Refining a nanobody against a transferrin-binding protein B barrel domain

The target is a transferrin-binding protein B C-lobe/N-lobe beta barrel domain-containing protein from a candidate division KSB1 bacterium.

Target sequence: MKGFTLFLMLALAAMVGCSSENPFEAQPQNDSLENSASLEKRGKKEVSIKGSFETTFQFIPLVCIDPLSGTPVDCGTAGAIPVVVSTPFTGVGRLSHLGRSTVASEQTVDFTKTPPELTGTDEFTAANGDKLFATHSGVSGVPDAQGNVTFSGEYIFTGGTGKFKGASGSAEFTGTANLATNKGEFSLRGKIKYKKSDHDRDCDDDD

Starting nanobody, numbered sequentially along the chain: DVQLQASGGGSVQAGGSLRLSCVASQNASGLLYIGWYRQVPGSQRERVALIDSIRIDYAGSVEGRFTISRDNAKNSIYLQMNNLKPEDSAVYYCRAYSARFYWGQGTQVTVSS

The structures here are computed rather than measured, so read every effect on binding as a prediction.

What does F101->L do in the nanobody's CDR3? The starting design has no reliable modeled position on the target, so F101 has no contacts to assign. The predicted effect is positive. L101 rests against the target's I65 and P67, and a flexible aliphatic side chain may fit this hydrophobic patch more easily than a flat ring. This variant becomes the template, the design on which further changes are made.

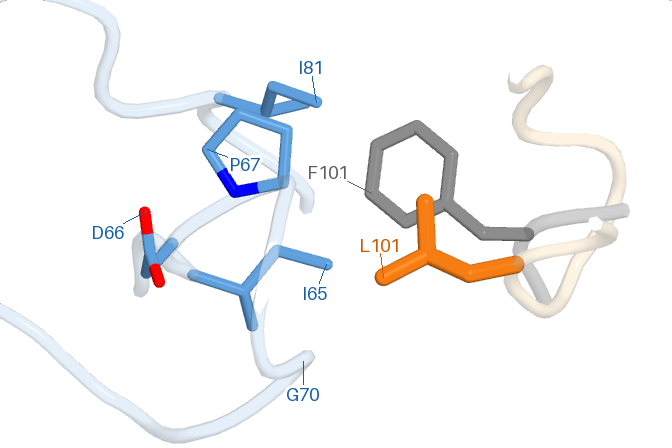
F101->L near target residues I65, D66, P67, G70 and I81, with the old side chain in gray, the new one in orange and the target's residues in blue. Dashes in these pictures mark polar contacts in a single prediction; the text goes by what most predictions agree on, which may be fewer bonds.

How does the same CDR3 loop respond to Y97->L? The tyrosine lies against the target's I65 and V83. Predicted affinity falls sharply, and the model can no longer place the nanobody with confidence. Leucine is hydrophobic too, but it probably lacks the reach and broad face that tyrosine offers these residues.

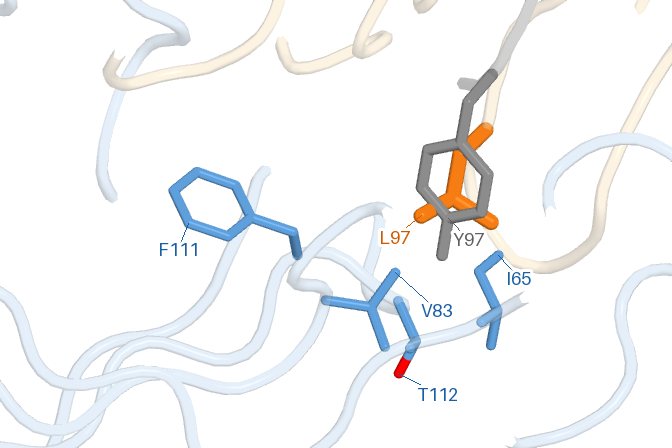
Y97->L with target residues I65, V83, F111 and T112.

What about S53->K in CDR2, where the serine touches the target's P143? Predicted affinity stays about level. The lysine reaches the target's F59, F111 and L179, while the nanobody's L32 takes up contact with P143. The cost of bringing a charge near hydrophobic residues may cancel what those contacts add. The template keeps its serine.

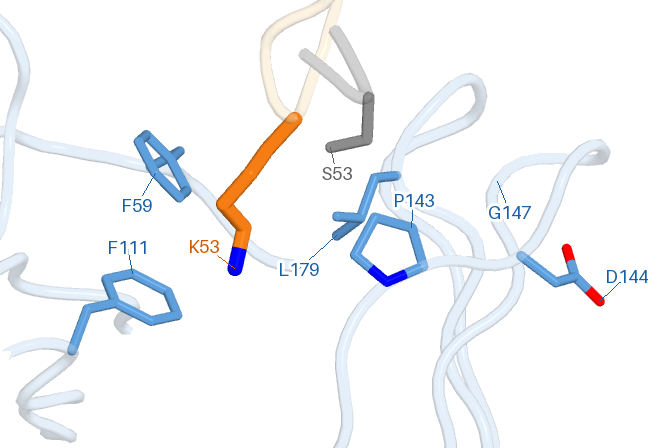
S53->K among target residues F59, F111, P143 and L179.

Back in CDR3, what follows from L101->V? The leucine sits on the target's I65 and P67. Here the predicted effect is negative. Valine only grazes those residues, probably because it is a carbon shorter. The nanobody's R95 now leans on the target's P67 but loses its hydrogen bond to that residue's backbone, and S53 leaves the target's P143.

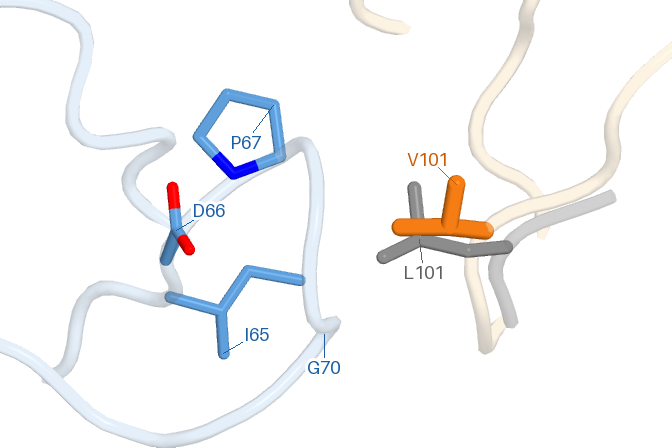
L101->V beside target residues I65, D66, P67 and G70.

How does Y33->F play out in CDR1? Y33 lies against the target's I81 and P82 and forms a hydrogen bond to the P82 backbone. The change brings a large fall in predicted affinity, and no dependable binding arrangement emerges. Phenylalanine keeps the ring and lacks only the hydroxyl, which suggests that the hydrogen bond is an important anchor.

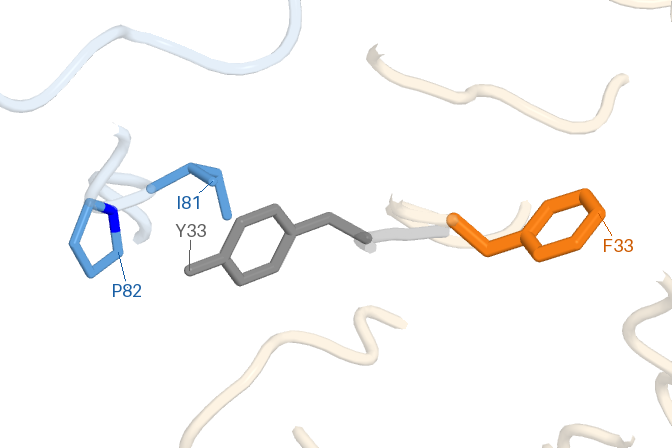
Y33->F with target residues I81 and P82.

What happens with A99->L? This CDR3 alanine just brushes the target loop from F111 to T114. The predicted effect is strongly negative, leaving the nanobody's placement uncertain. A light contact need not mean there is space to fill, and leucine may crowd the target loop or disturb CDR3 itself.

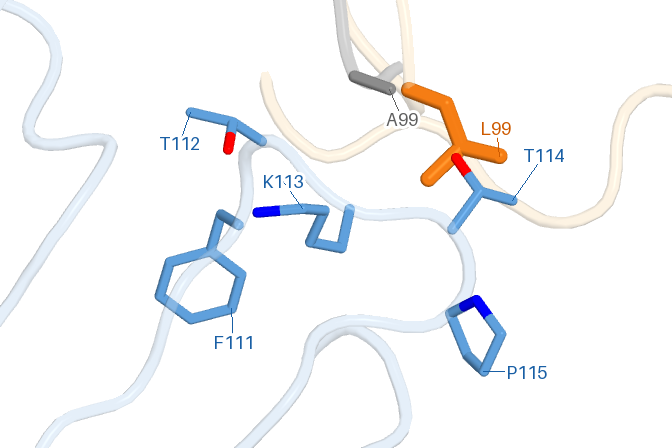
A99->L, laid onto the template's pose, near target residues F111 to P115.

And A99->K, at the same point of light contact with the target's F111 to T114? Predicted affinity again falls steeply, with no trustworthy model of the complex. Since a hydrophobic and a charged replacement fare alike, their greater size is the likeliest shared problem. Alanine stays.

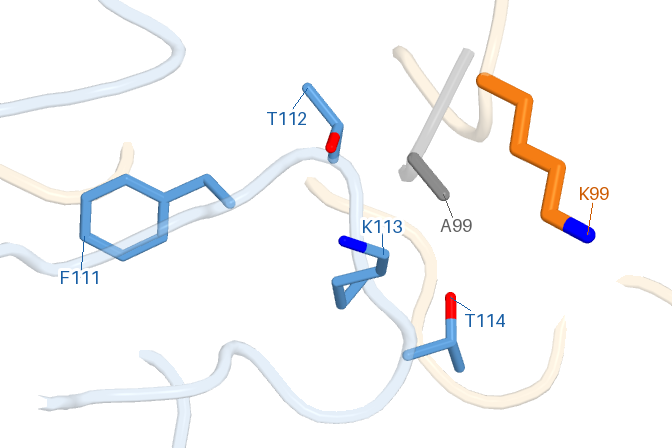
A99->K alongside target residues F111, T112, K113 and T114.

What comes of D57->T in CDR2? The aspartate makes only a glancing contact with the target's G79. Predicted affinity rises. T57 has no consistent partner on the target, and the nanobody's S53 loses touch with the target's P143, so the contacts don't explain the gain. Removing a charge at the edge of the interface could help, as could threonine's preference for extended backbones. The template now carries F101->L/D57->T.

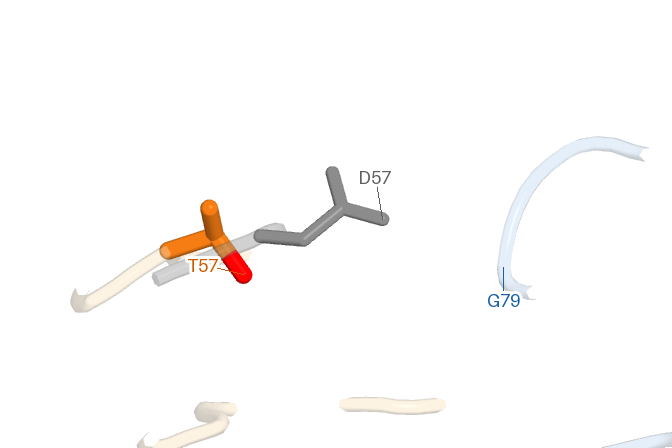
D57->T near target residue G79.

How does the updated template take Y97->N? Its CDR3 tyrosine now touches the target's F111 as well as I65 and V83. The predicted effect is negative and large, and the model fails to settle on a bound position. Asparagine can form hydrogen bonds, but it is short and polar, and seems a poor substitute for a ring among these hydrophobic residues.

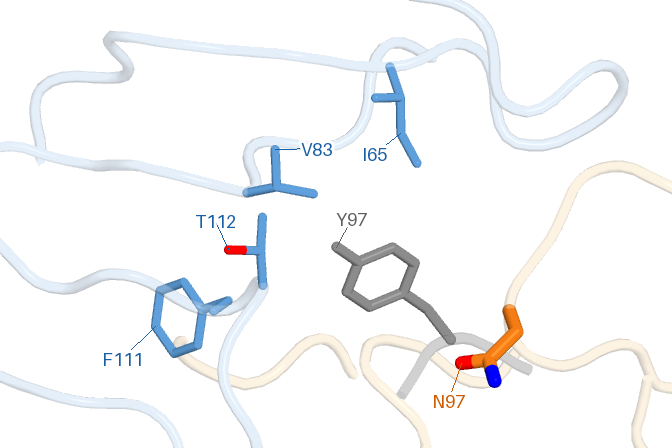
Y97->N with target residues I65, V83, F111 and T112.

What does I54->P do in CDR2, where the isoleucine meets the target's G147 and A180? Predicted affinity rises substantially. P54 keeps those contacts and adds the target's Q146 and L179. Elsewhere, the nanobody's L32 and S53 both rest on the target's P143, and its Y97 gains a hydrogen bond to the backbone of the target's F111. Proline restricts its own backbone, so it may hold CDR2 in a shape that seats the whole nanobody better. The template becomes F101->L/D57->T/I54->P.

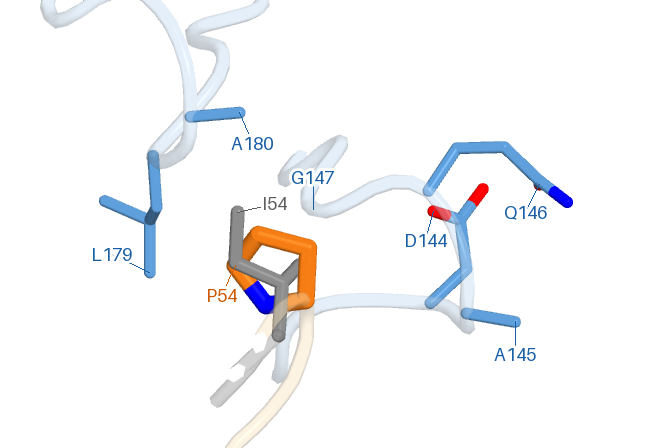
I54->P facing target residues Q146, G147, L179 and A180.

What if that position then undergoes P54->V? The proline nestles against the target's Q146, G147, L179 and A180. The result is a steep fall in predicted affinity. Valine keeps G147 and A180, much as isoleucine did. The nanobody also loses the contact between S53 and the target's P143, along with the hydrogen bonds from Y97 and W103 to the target backbone at F111 and L68, respectively. Valine is close to proline in size, so the ring's shape and stiffness probably matter more than its bulk.

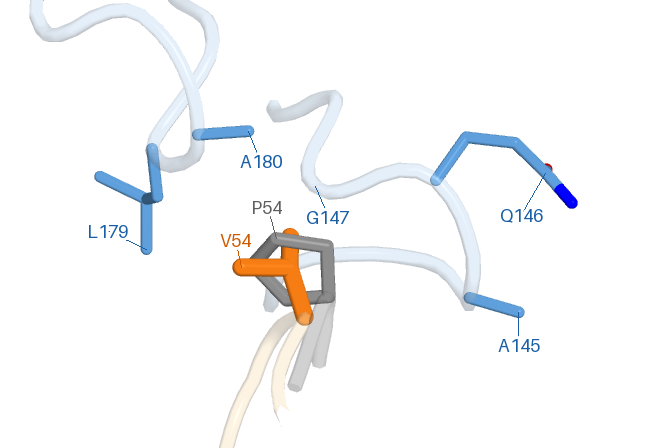
P54->V facing target residues Q146, G147, L179 and A180.

Turning to CDR3, what is the effect of S98->Y? The serine skims the target's T114. The predicted effect is roughly neutral. Tyrosine makes fuller contact with T114, while the nanobody's P54 loses the target's L179. Position 98 appears to have room for a ring but little to gain from it, and the template is unchanged.

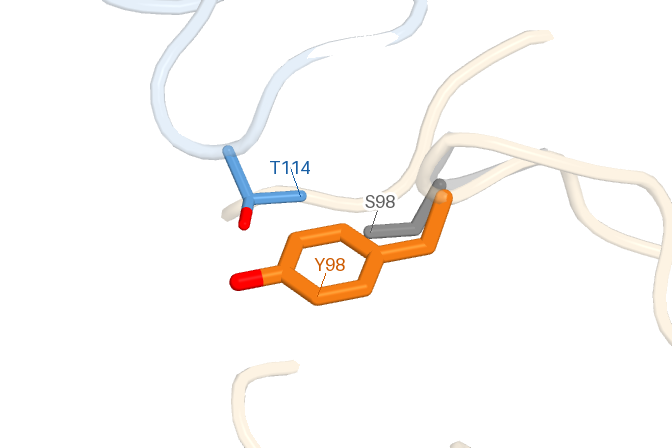
S98->Y next to target residue T114.

How does P54->Y fare on the patch that the CDR2 proline covers, the target's Q146, G147, L179 and A180? Its predicted effect is strongly negative. Tyrosine touches all the same residues, although the nanobody's W103 loses its hydrogen bond to the backbone of the target's L68. The local contacts therefore don't account for the drop, which fits the idea that proline contributes by shaping the loop.

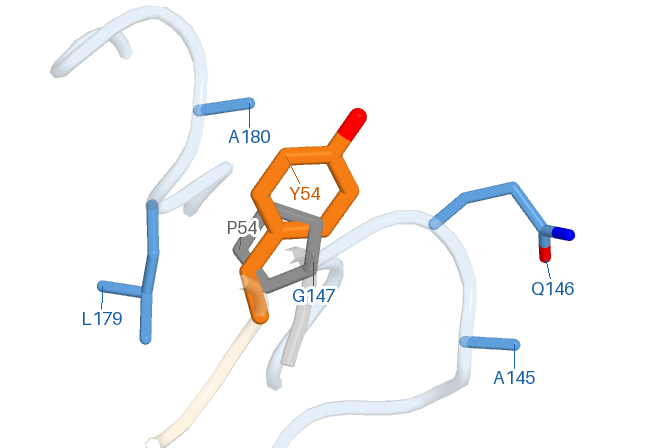
P54->Y with target residues Q146, G147, L179 and A180.

What about Y97->I in CDR3? The tyrosine spans the target's I65, V83 and F111 and is hydrogen-bonded to the F111 backbone. Predicted affinity falls a long way, and the bound arrangement becomes unreliable. Leucine, asparagine and isoleucine all lack tyrosine's length and aromatic face, a plausible common cause. None of them separates the value of the ring from that of the hydroxyl.

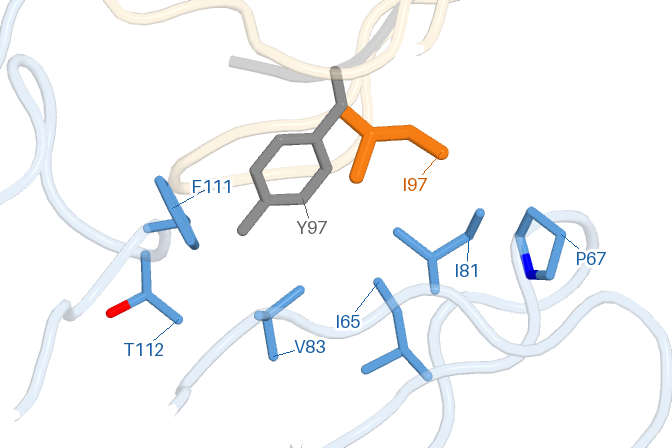
Y97->I among target residues I65, V83, F111 and T112.

What does P54->D do where CDR2 meets the target's Q146, G147, L179 and A180? A large fall in predicted affinity follows, and the model finds no convincing placement. Aspartate gives up proline's constraint, as valine and tyrosine do. It would also put a negative charge against a largely nonpolar patch near the target's D144, which may add to the cost.

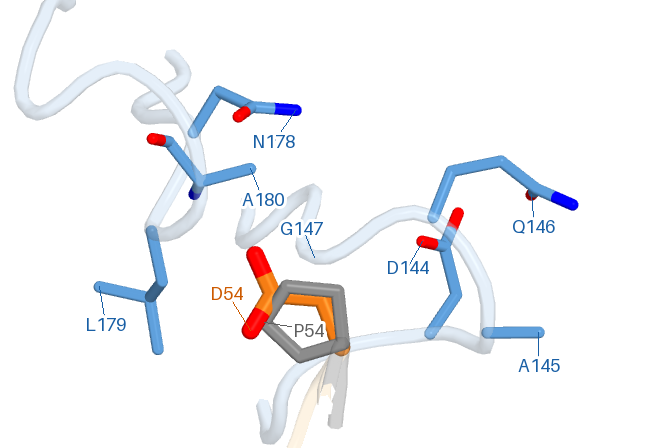
P54->D, laid onto the template's pose, near target residues D144, Q146, G147, L179 and A180.

How does CDR3 respond to L101->S? In this template the leucine contacts the target's I65, P67 and G70. The predicted effect is negative. Serine makes only faint contact with I65 and P67. The nanobody's R95 comes to rest on the target's P67, but its Y97 and W103 lose their hydrogen bonds to the target backbone. Like valine, serine is probably too short to fill this spot, and it is polar as well.

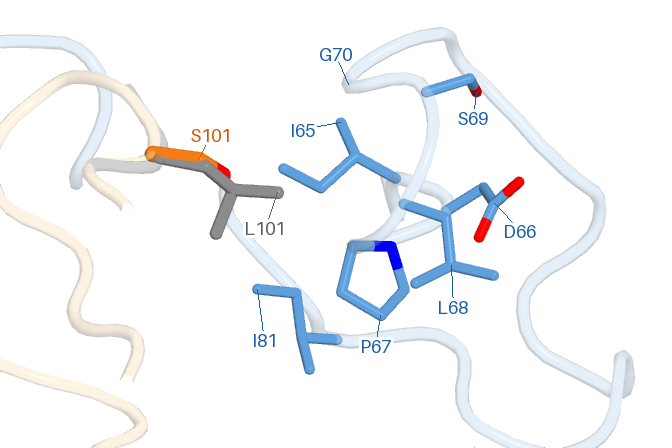
L101->S beside target residues I65, P67, L68 and G70.

The best design overall is F101->L/D57->T/I54->P. Its predicted affinity is far above that of the starting nanobody, and its interface is modeled with confidence.

Its sequence is: DVQLQASGGGSVQAGGSLRLSCVASQNASGLLYIGWYRQVPGSQRERVALIDSPRITYAGSVEGRFTISRDNAKNSIYLQMNNLKPEDSAVYYCRAYSARLYWGQGTQVTVSS

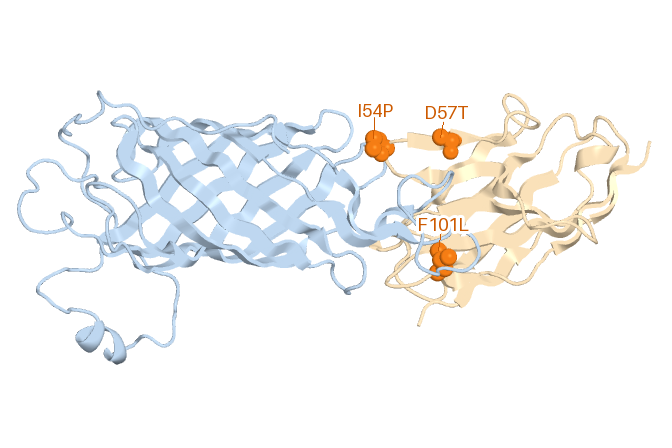
The whole final complex, with the target in pale blue, the nanobody in pale orange and the side chains that differ from the start as orange spheres.

Against this target, the predictions favor close hydrophobic fit, secured by hydrogen bonds to the target's backbone. The nanobody's two tested tyrosines look essential. Y33 lies on the target's I81 and P82 and needs its hydroxyl, apparently to bond to the P82 backbone. Y97 covers the target's I65, V83 and F111 and bonds to the F111 backbone. Nearby, nanobody position 101 does best with leucine against the target's I65, P67 and G70, ahead of the larger phenylalanine and the shorter valine and serine. In CDR2, position 54 strongly favors proline, which faces the target's Q146, G147, L179 and A180.

Several untested nanobody residues complete the modeled interface. L32 touches the target's F111, V142 and P143, and R95 bonds to the backbone of the target's P67. The framework residues Y37, Q44 and W103 gather around the target's L68, with W103 also bonding to its backbone.

Elsewhere on the nanobody, the predictions favor a small side chain at 99, beside the target's T112, and threonine over aspartate at 57. They tolerate lysine at 53 and tyrosine at 98, though neither improves the design. They argue against removing the hydroxyl at 33, putting a smaller nonaromatic residue at 97, adding bulk at 99, shortening 101 or replacing the proline at 54, even with a residue that touches the same parts of the target.